# Side-chain chemistry at a minibinder interface with a KilA-N domain protein

A surface that mixes charge with exposed hydrocarbon poses a chemical problem: a binder must cover the nonpolar groups while replacing the water it strips from the polar ones. The site examined here, on a KilA-N DNA-binding domain-containing protein from Spiribacter, was such a surface, with aromatic and aliphatic side chains lying among basic and acidic ones.

Target sequence: MNPPGTALYRHRGVDVATLRQLDQWAAAPKGTAFRAFKRCQAGLVEERDFFVEPIDAPSDAAAAALIERLRADGRLYPSSHVAILLSRAACSRLQVMPGSDGR

Starting 72-residue minibinder: QSDSRKLAYWFAEQAQQYIDYLEEEPKSPEDKEELREELEEIYREFERQLSPRFEDYDEVEKLFFKAFKLLN

Backbone model:
Amino acid sequence: MNPPGTALYRHRGVDVATLRQLDQWAAAPKGTAFRAFKRCQAGLVEERDFFVEPIDAPSDAAAAALIERLRADGRLYPSSHVAILLSRAACSRLQVMPGSDGR
Amino acid sequence: QSDSRKLAYWFAEQAQQYIDYLEEEPKSPEDKEELREELEEIYREFERQLSPRFEDYDEVEKLFFKAFKLLN
């Protein structure tokens, strides 16, 4: 199930959301969704379940355009070095929920 | 070497996440110990995967050290 109210973006044919979107949905501090991602990472496959795009060196023009849209929409933290983009299924597996504190 | 650059961005992000999480609000000693264990594992991956001779290595390592100082 997708987090309620989370806008999805398109990346390489996959509907994705950012870690900030999950933190915002859960009303949780930065790092909450990231730590959940790290706990799940062994079960996730890069280029299927998640994508990593360096913000200052995106992989191609489409990724660059996506990063500009994410920034304009407030979907990236100002301190981010990469955009971590999670598929719908990956978002559900992280189980980030309202009231989470980053554990 | 684009793979090394991507790894440097990736590890910089991981260190930055801990910096920001620790600066958001005070953490209990128990929480800090758990965060330290997580960060130490990530730091070991960084040392294993990225050559110390790569031009951005020192900048990324400084982020890890900043995060570790916040955990003290």

All structures and binding effects described here were model predictions and should not be taken as experimental results. The binder laid helix 1 across the site, with helix 2 alongside the target's Arg35 and Lys38. Each variant was made from the current lead, initially the starting design, and compared with it.

## Helix 1 and its neighbours

Q14W with E24I yielded a binder predicted to grip the target about as firmly as the current lead, and neither change was kept. In helix 1, Trp14 gave up the glutamine's hydrogen bond to target Lys38 but lay against target Phe34, Lys38 and Gln41. Position 24 shifted from target Pro29 to Lys30, while binder Tyr18, Tyr21 and Leu35 lost contacts. Gains and losses may have cancelled.

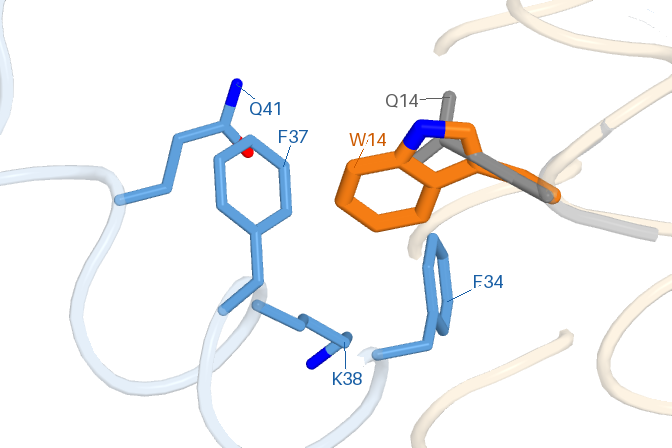
Q14W beside target Phe34, Phe37, Lys38 and Gln41, with the old side chain gray, the new one orange and target residues blue. Dashes in these pictures mark polar contacts in a single prediction; the description keeps to bonds found in a majority of the models.

When Q16D and D20T were introduced, the predicted verdict was a large impairment. Binder Asp16 took over the salt bridge to target Lys30 from position 20, but the hydrogen bonds from Gln16 to target His81 and from Asp20 to target Ser79 disappeared. Binder Glu13 also released the backbone of target Val82. Moving the acid a helical turn apparently preserved charge pairing at the expense of the surrounding network.

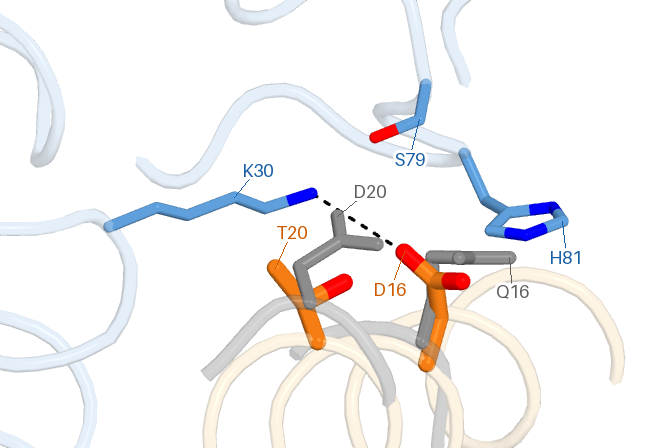
Q16D and D20T with target Lys30, Ser79 and His81.

With K6T, I42W and L63T in place, the binder was predicted to underperform the current lead by far. Binder Lys6 had paired with target Glu46 and rested on Val52, Ile42 in helix 2 had met target Lys38, and Leu63 in helix 3 had only grazed target His81. Threonine lacks lysine's charge and reach, but the variant could not be placed reliably, so the cause remained unassigned.

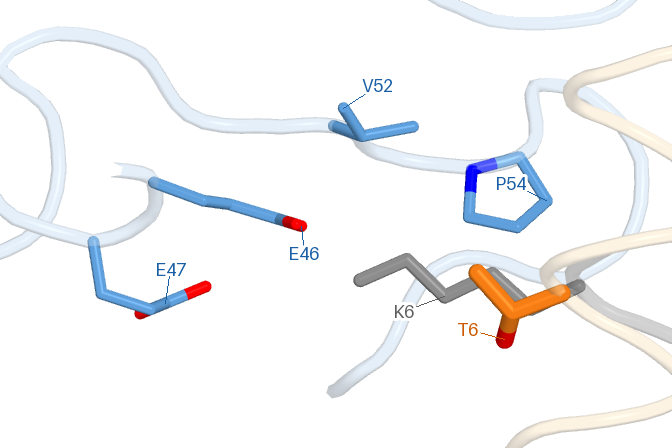
K6T with target Glu46, Glu47, Val52 and Pro54.

A12V and Q16W left a much weaker predicted binder. Both new side chains still touched target His81, but Trp16 lacked the glutamine's hydrogen bond to it and its contact with target Ser79. Binder Tyr9 also lost target Asp56 and Ala57. Extra bulk around the histidine may have disturbed the seating of helix 1.

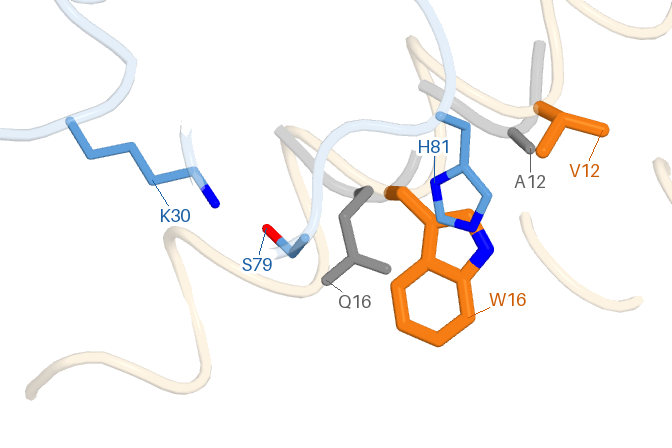
Q16W and A12V with target Lys30, Ser79 and His81.

## The hydrophobic patch and adjoining backbone

Modelling W10F with E13D suggested better binding, and this variant became the current lead. Binder Phe10 covered the same target residues as the tryptophan: Phe37, Val52 and Ile84. Asp13 retained the hydrogen bonds to the backbone of target His81 and Val82 and now also nestled against His81. Binder Lys6 gained a salt bridge to target Glu47 and Gln14 leaned on target Lys38, while Glu24 left target Pro29. The smaller side chains may have let the helix settle more closely, although their contributions were not separated.

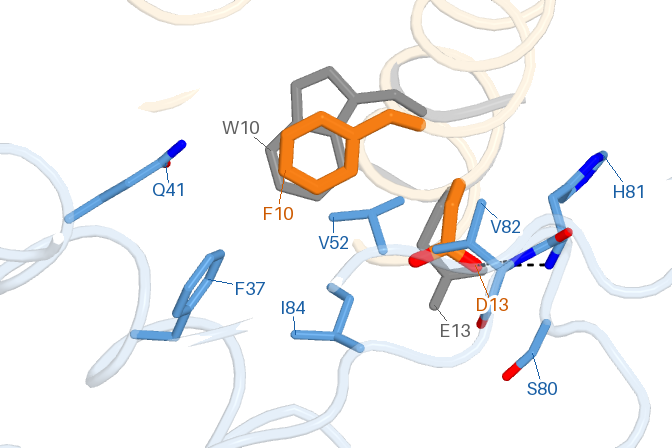
W10F and E13D with target Phe37, Gln41, Val52, Ser80, His81, Val82 and Ile84.

Y9R, Q14W and Q16G yielded a binder expected to grip far less firmly, and no dependable pose emerged. Binder Tyr9 had covered target Pro54, Asp56 and Ala57, and Gln16 had touched target His81. Since Trp14 had been tolerated earlier, suspicion fell more on the loss of the tyrosine ring or on glycine, which tends to destabilize helices.

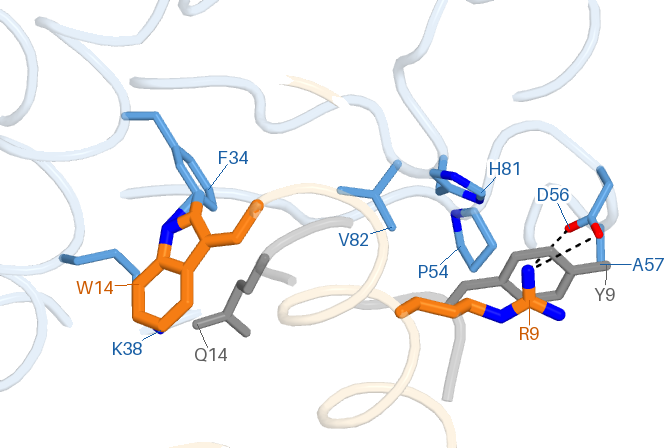
Y9R and Q14W with target Phe34, Lys38, Pro54, Asp56, Ala57, His81 and Val82.

Introducing F10T, D13N and Q16F brought a large predicted impairment. Binder Thr10 made no lasting contact with the hydrophobic patch, and Asn13 touched target Val52 and Val82 without the aspartate's backbone hydrogen bonds. Phe16 remained beside target His81. The pose shifted, breaking binder Lys6's salt bridges and bringing Tyr18 and Tyr21 against target Lys38 and Arg35, respectively. The ring and the carboxylate had plausibly held the helix in register.

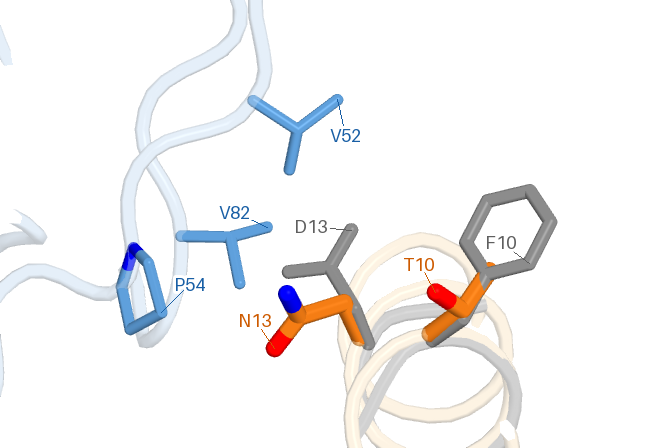
D13N and F10T with target Val52, Pro54 and Val82, the old binder laid onto the new pose.

Carrying K6Y, F10Y and D20W, the binder fell far short of the current lead in the prediction. Binder Tyr10 hydrogen-bonded to target Lys38 and Gln41 but left Phe37 and Ile84, as though its hydroxyl had drawn the ring toward polar partners. Tyr6 offered target Glu46 a hydrogen bond in place of the lysine's salt bridges. Trp20 lay on target Lys30 and Tyr77 without the aspartate's polar links. The new contacts apparently did not repay the lost charge pairing and burial.

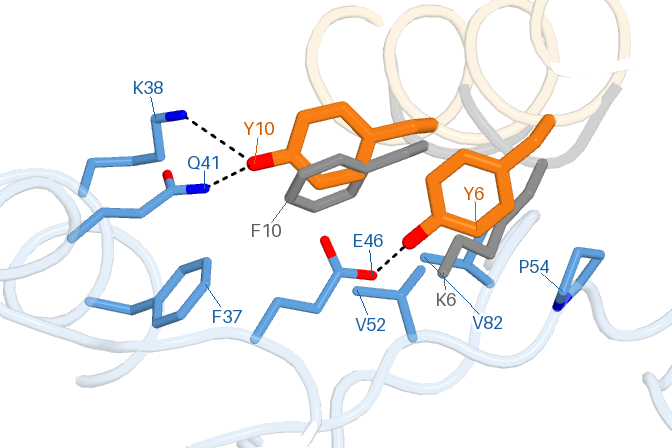
F10Y and K6Y with target Phe37, Lys38, Gln41, Glu46, Val52, Pro54 and Val82.

F10I, D20E and L63A made for a much weaker binder in the model. Binder Glu20 preserved the links to target Lys30 and Ser79, and Ala63 forfeited only a marginal contact. Ile10, however, reached only target Val52, while binder Lys6 lost its bridge to target Glu47 and Gln14 its hydrogen bond to target Lys38. The likeliest inference was that a branched aliphatic group could not span the patch as a ring did.

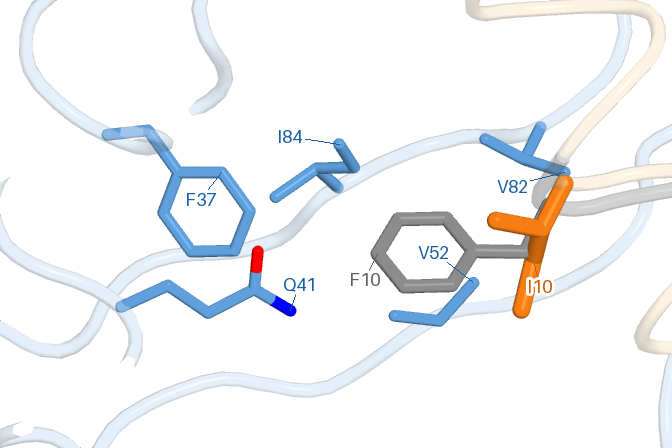
F10I with target Phe37, Gln41, Val52, Val82 and Ile84.

## Charged flanks and peripheral positions

Modelling K6I, E38A and I42Y suggested far poorer binding, without a trustworthy pose. The changes removed the charges that paired binder Lys6 with target Glu46 and Glu47, and binder Glu38 with target Arg35, and enlarged the side chain beside target Lys38. Lost electrostatic complementarity was a plausible cause, though crowding could not be excluded.

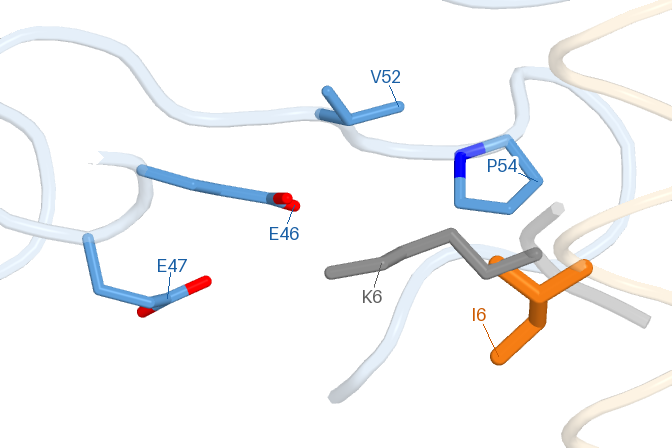
K6I with target Glu46, Glu47, Val52 and Pro54.

E25Q and K62A yielded a binder predicted to hold about as firmly as the current lead, which was retained. Neither the loop position 25 nor position 62 in helix 3 engaged the target steadily, before or after, which probably explained the indifference.

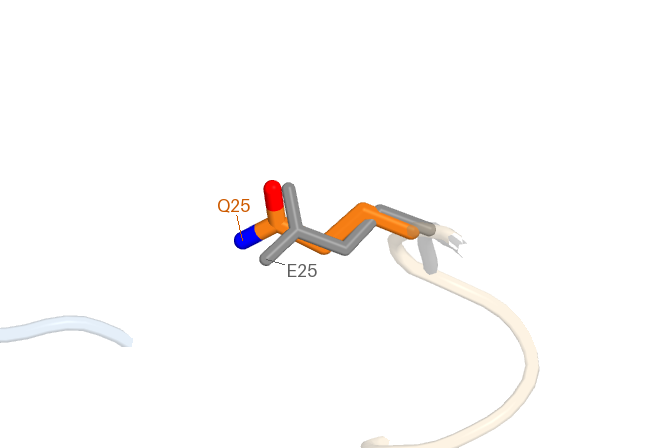
E25Q, with no target residue close enough to be drawn.

Once D13E, E34K and E45W were introduced, predicted binding was greatly impaired. Binder Glu13 kept the backbone hydrogen bond to target His81 but not to Val82, while Gln16 regained its bond to His81. In helix 2, Lys34 and Trp45 abolished salt bridges to target Arg35 and Lys38, respectively. Because glutamate had served at position 13 originally, the loss of acids facing this basic surface seemed the stronger explanation.

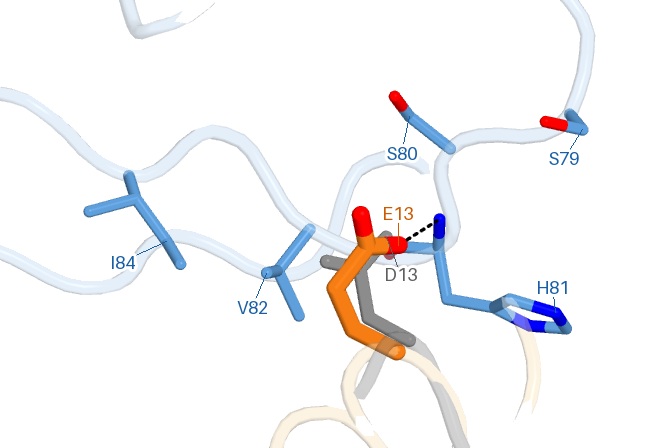
D13E with target Ser79, Ser80, His81, Val82 and Ile84.

With Y9H, A12I and Q16S, the binder was expected to underperform the current lead. Binder His9 kept target Pro54 but no longer reached Asp56 or Ala57. Ile12 still met target His81, which Ser16 merely brushed, and binder Asp20 no longer lay against target Lys30. The shorter side chains at 9 and 16 probably covered too little surface.

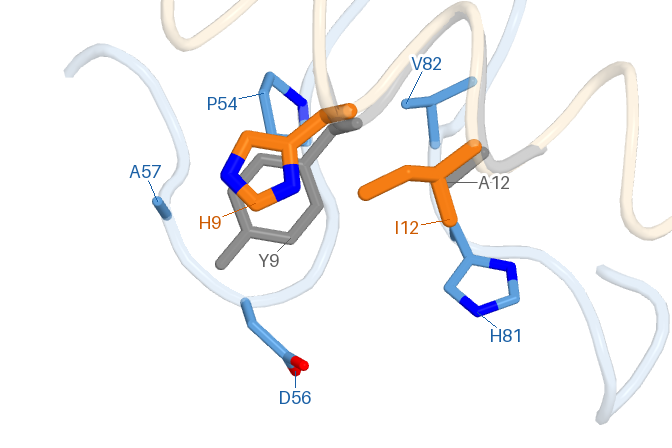
Y9H and A12I with target Pro54, Asp56, Ala57, His81 and Val82.

## Contacts along the target's loops and basic helix

Y21M, L22V and P26K left a stronger predicted binder, which became the current lead. Near the end of helix 1, Tyr21 had only skimmed target Lys30 and Arg35, whereas the flexible Met21 settled against target Gly31 and Arg35. Binder Gln14 no longer leaned on target Lys38 but kept its hydrogen bond. The methionine offered the most direct explanation, although Val22 and the loop residue Lys26, neither in steady contact, could have acted through the fold.

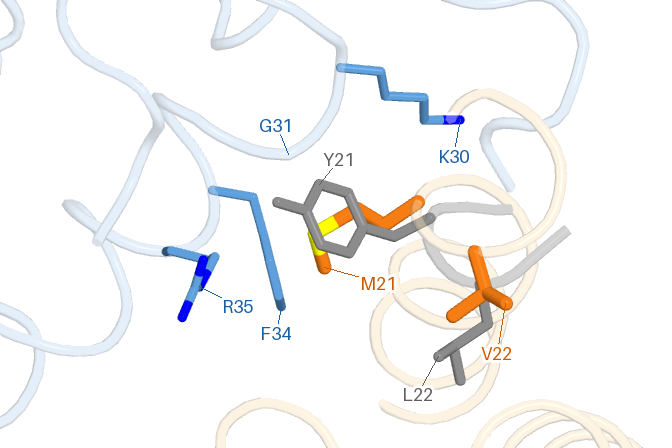
Y21M and L22V with target Lys30, Gly31, Phe34 and Arg35.

Modelling Y9V, Q14M and E38W pointed to far poorer binding, and the binder's position became uncertain. The changes removed binder Tyr9's ring from target Pro54, Gln14's hydrogen bond to target Lys38 and Glu38's salt bridge to target Arg35. Positions 9 and 38 had each been altered in earlier unfavorable variants, but neither was isolated.

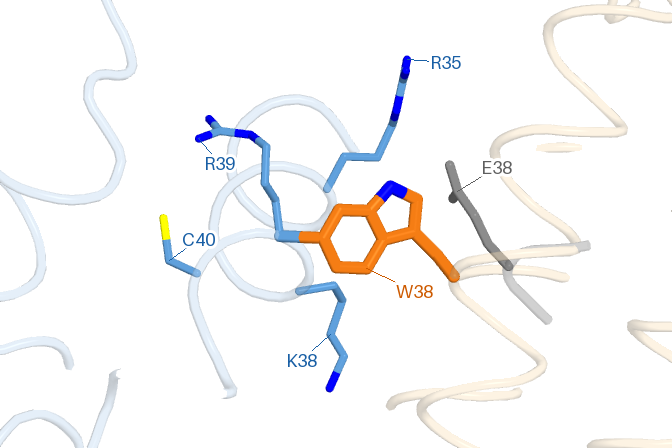
E38W with target Arg35, Lys38, Arg39 and Cys40.

Q16I and D20G yielded a binder computed to grip less firmly. Binder Ile16 still lay against target Ser79 and His81 but could not hydrogen-bond, and Gly20 lost the polar links to target Lys30 and Ser79. Binder Glu24 formed a new salt bridge to that lysine, perhaps softening the loss.

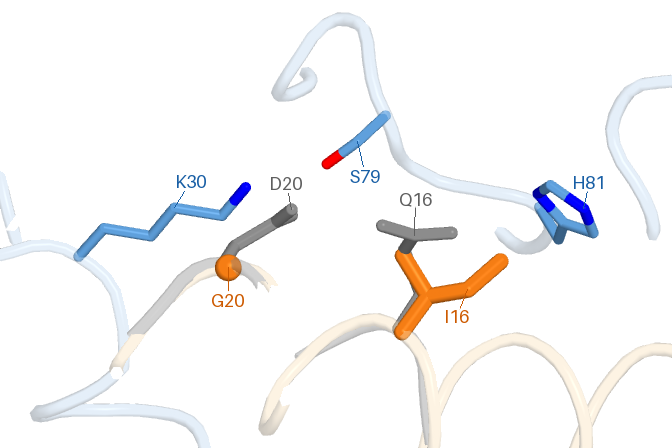
Q16I and D20G with target Lys30, Ser79 and His81.

When D13E, D31Q and Q49K were introduced, predicted binding hardly moved, and the current lead was kept. Binder Glu13 maintained the backbone hydrogen bonds to target His81 and Val82. In helix 2, Gln31 lost the salt bridge to target Arg103, and position 49 stayed out of steady contact. Either acid therefore seemed acceptable at 13, and the Arg103 bridge appeared dispensable.

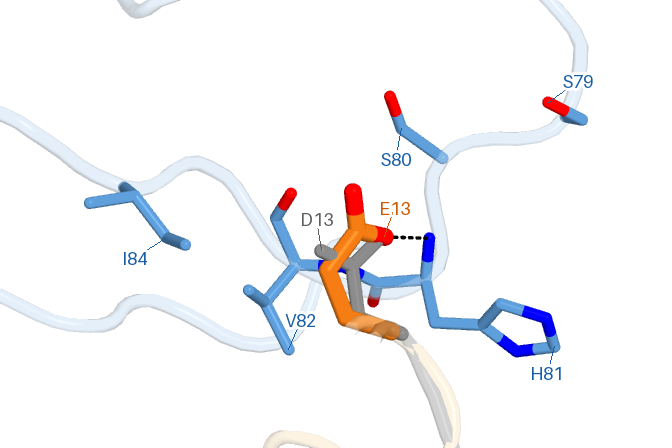
D13E with target Ser79, Ser80, His81, Val82 and Ile84.

## What the target asked of a binder

The best design carried W10F, E13D, Y21M, L22V and P26K. It had a confidently modelled interface and was predicted to bind far better than the starting design.

Final sequence: QSDSRKLAYFFADQAQQYIDMVEEEKKSPEDKEELREELEEIYREFERQLSPRFEDYDEVEKLFFKAFKLLN

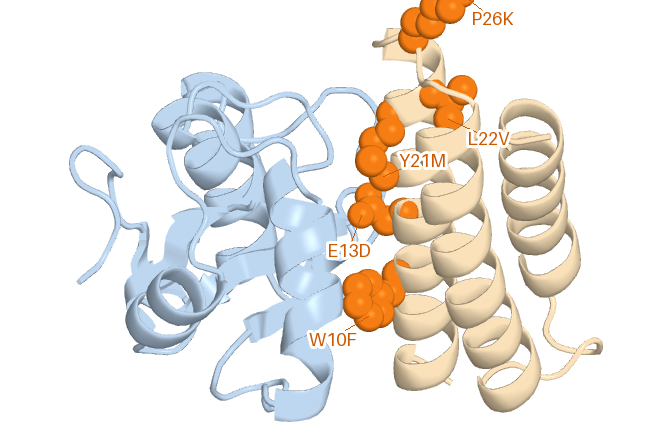
The final complex, with the target pale blue, the binder pale orange and side chains that differ from the start as orange spheres.

Because changes always came in groups, these preferences were inferences. The predictions favored an interface carried by binder helix 1, with phenylalanine at 10 over target Phe37, Val52 and Ile84, and an acid at 13 facing the backbone of target His81 and Val82. Around these they favored lysine at 6 for target Glu46 and Glu47, tyrosine at 9 across target Pro54, Asp56 and Ala57, and alanine at 12 and glutamine at 16 beside target His81. Further along, they favored aspartate at 20 for target Lys30 and Ser79, and methionine at 21 against target Gly31 and Arg35.

In helix 2, the predictions favored acids at binder positions 34, 38 and 45, opposite target Arg35 and Lys38, while binder positions 14, 24, 25, 31, 49 and 62 tolerated the changes seen in neutral variants. They argued against small, branched or hydroxyl-bearing side chains at 10, added bulk around target His81, glycine within helix 1, and exchanging the principal salt bridges for hydrophobic bulk.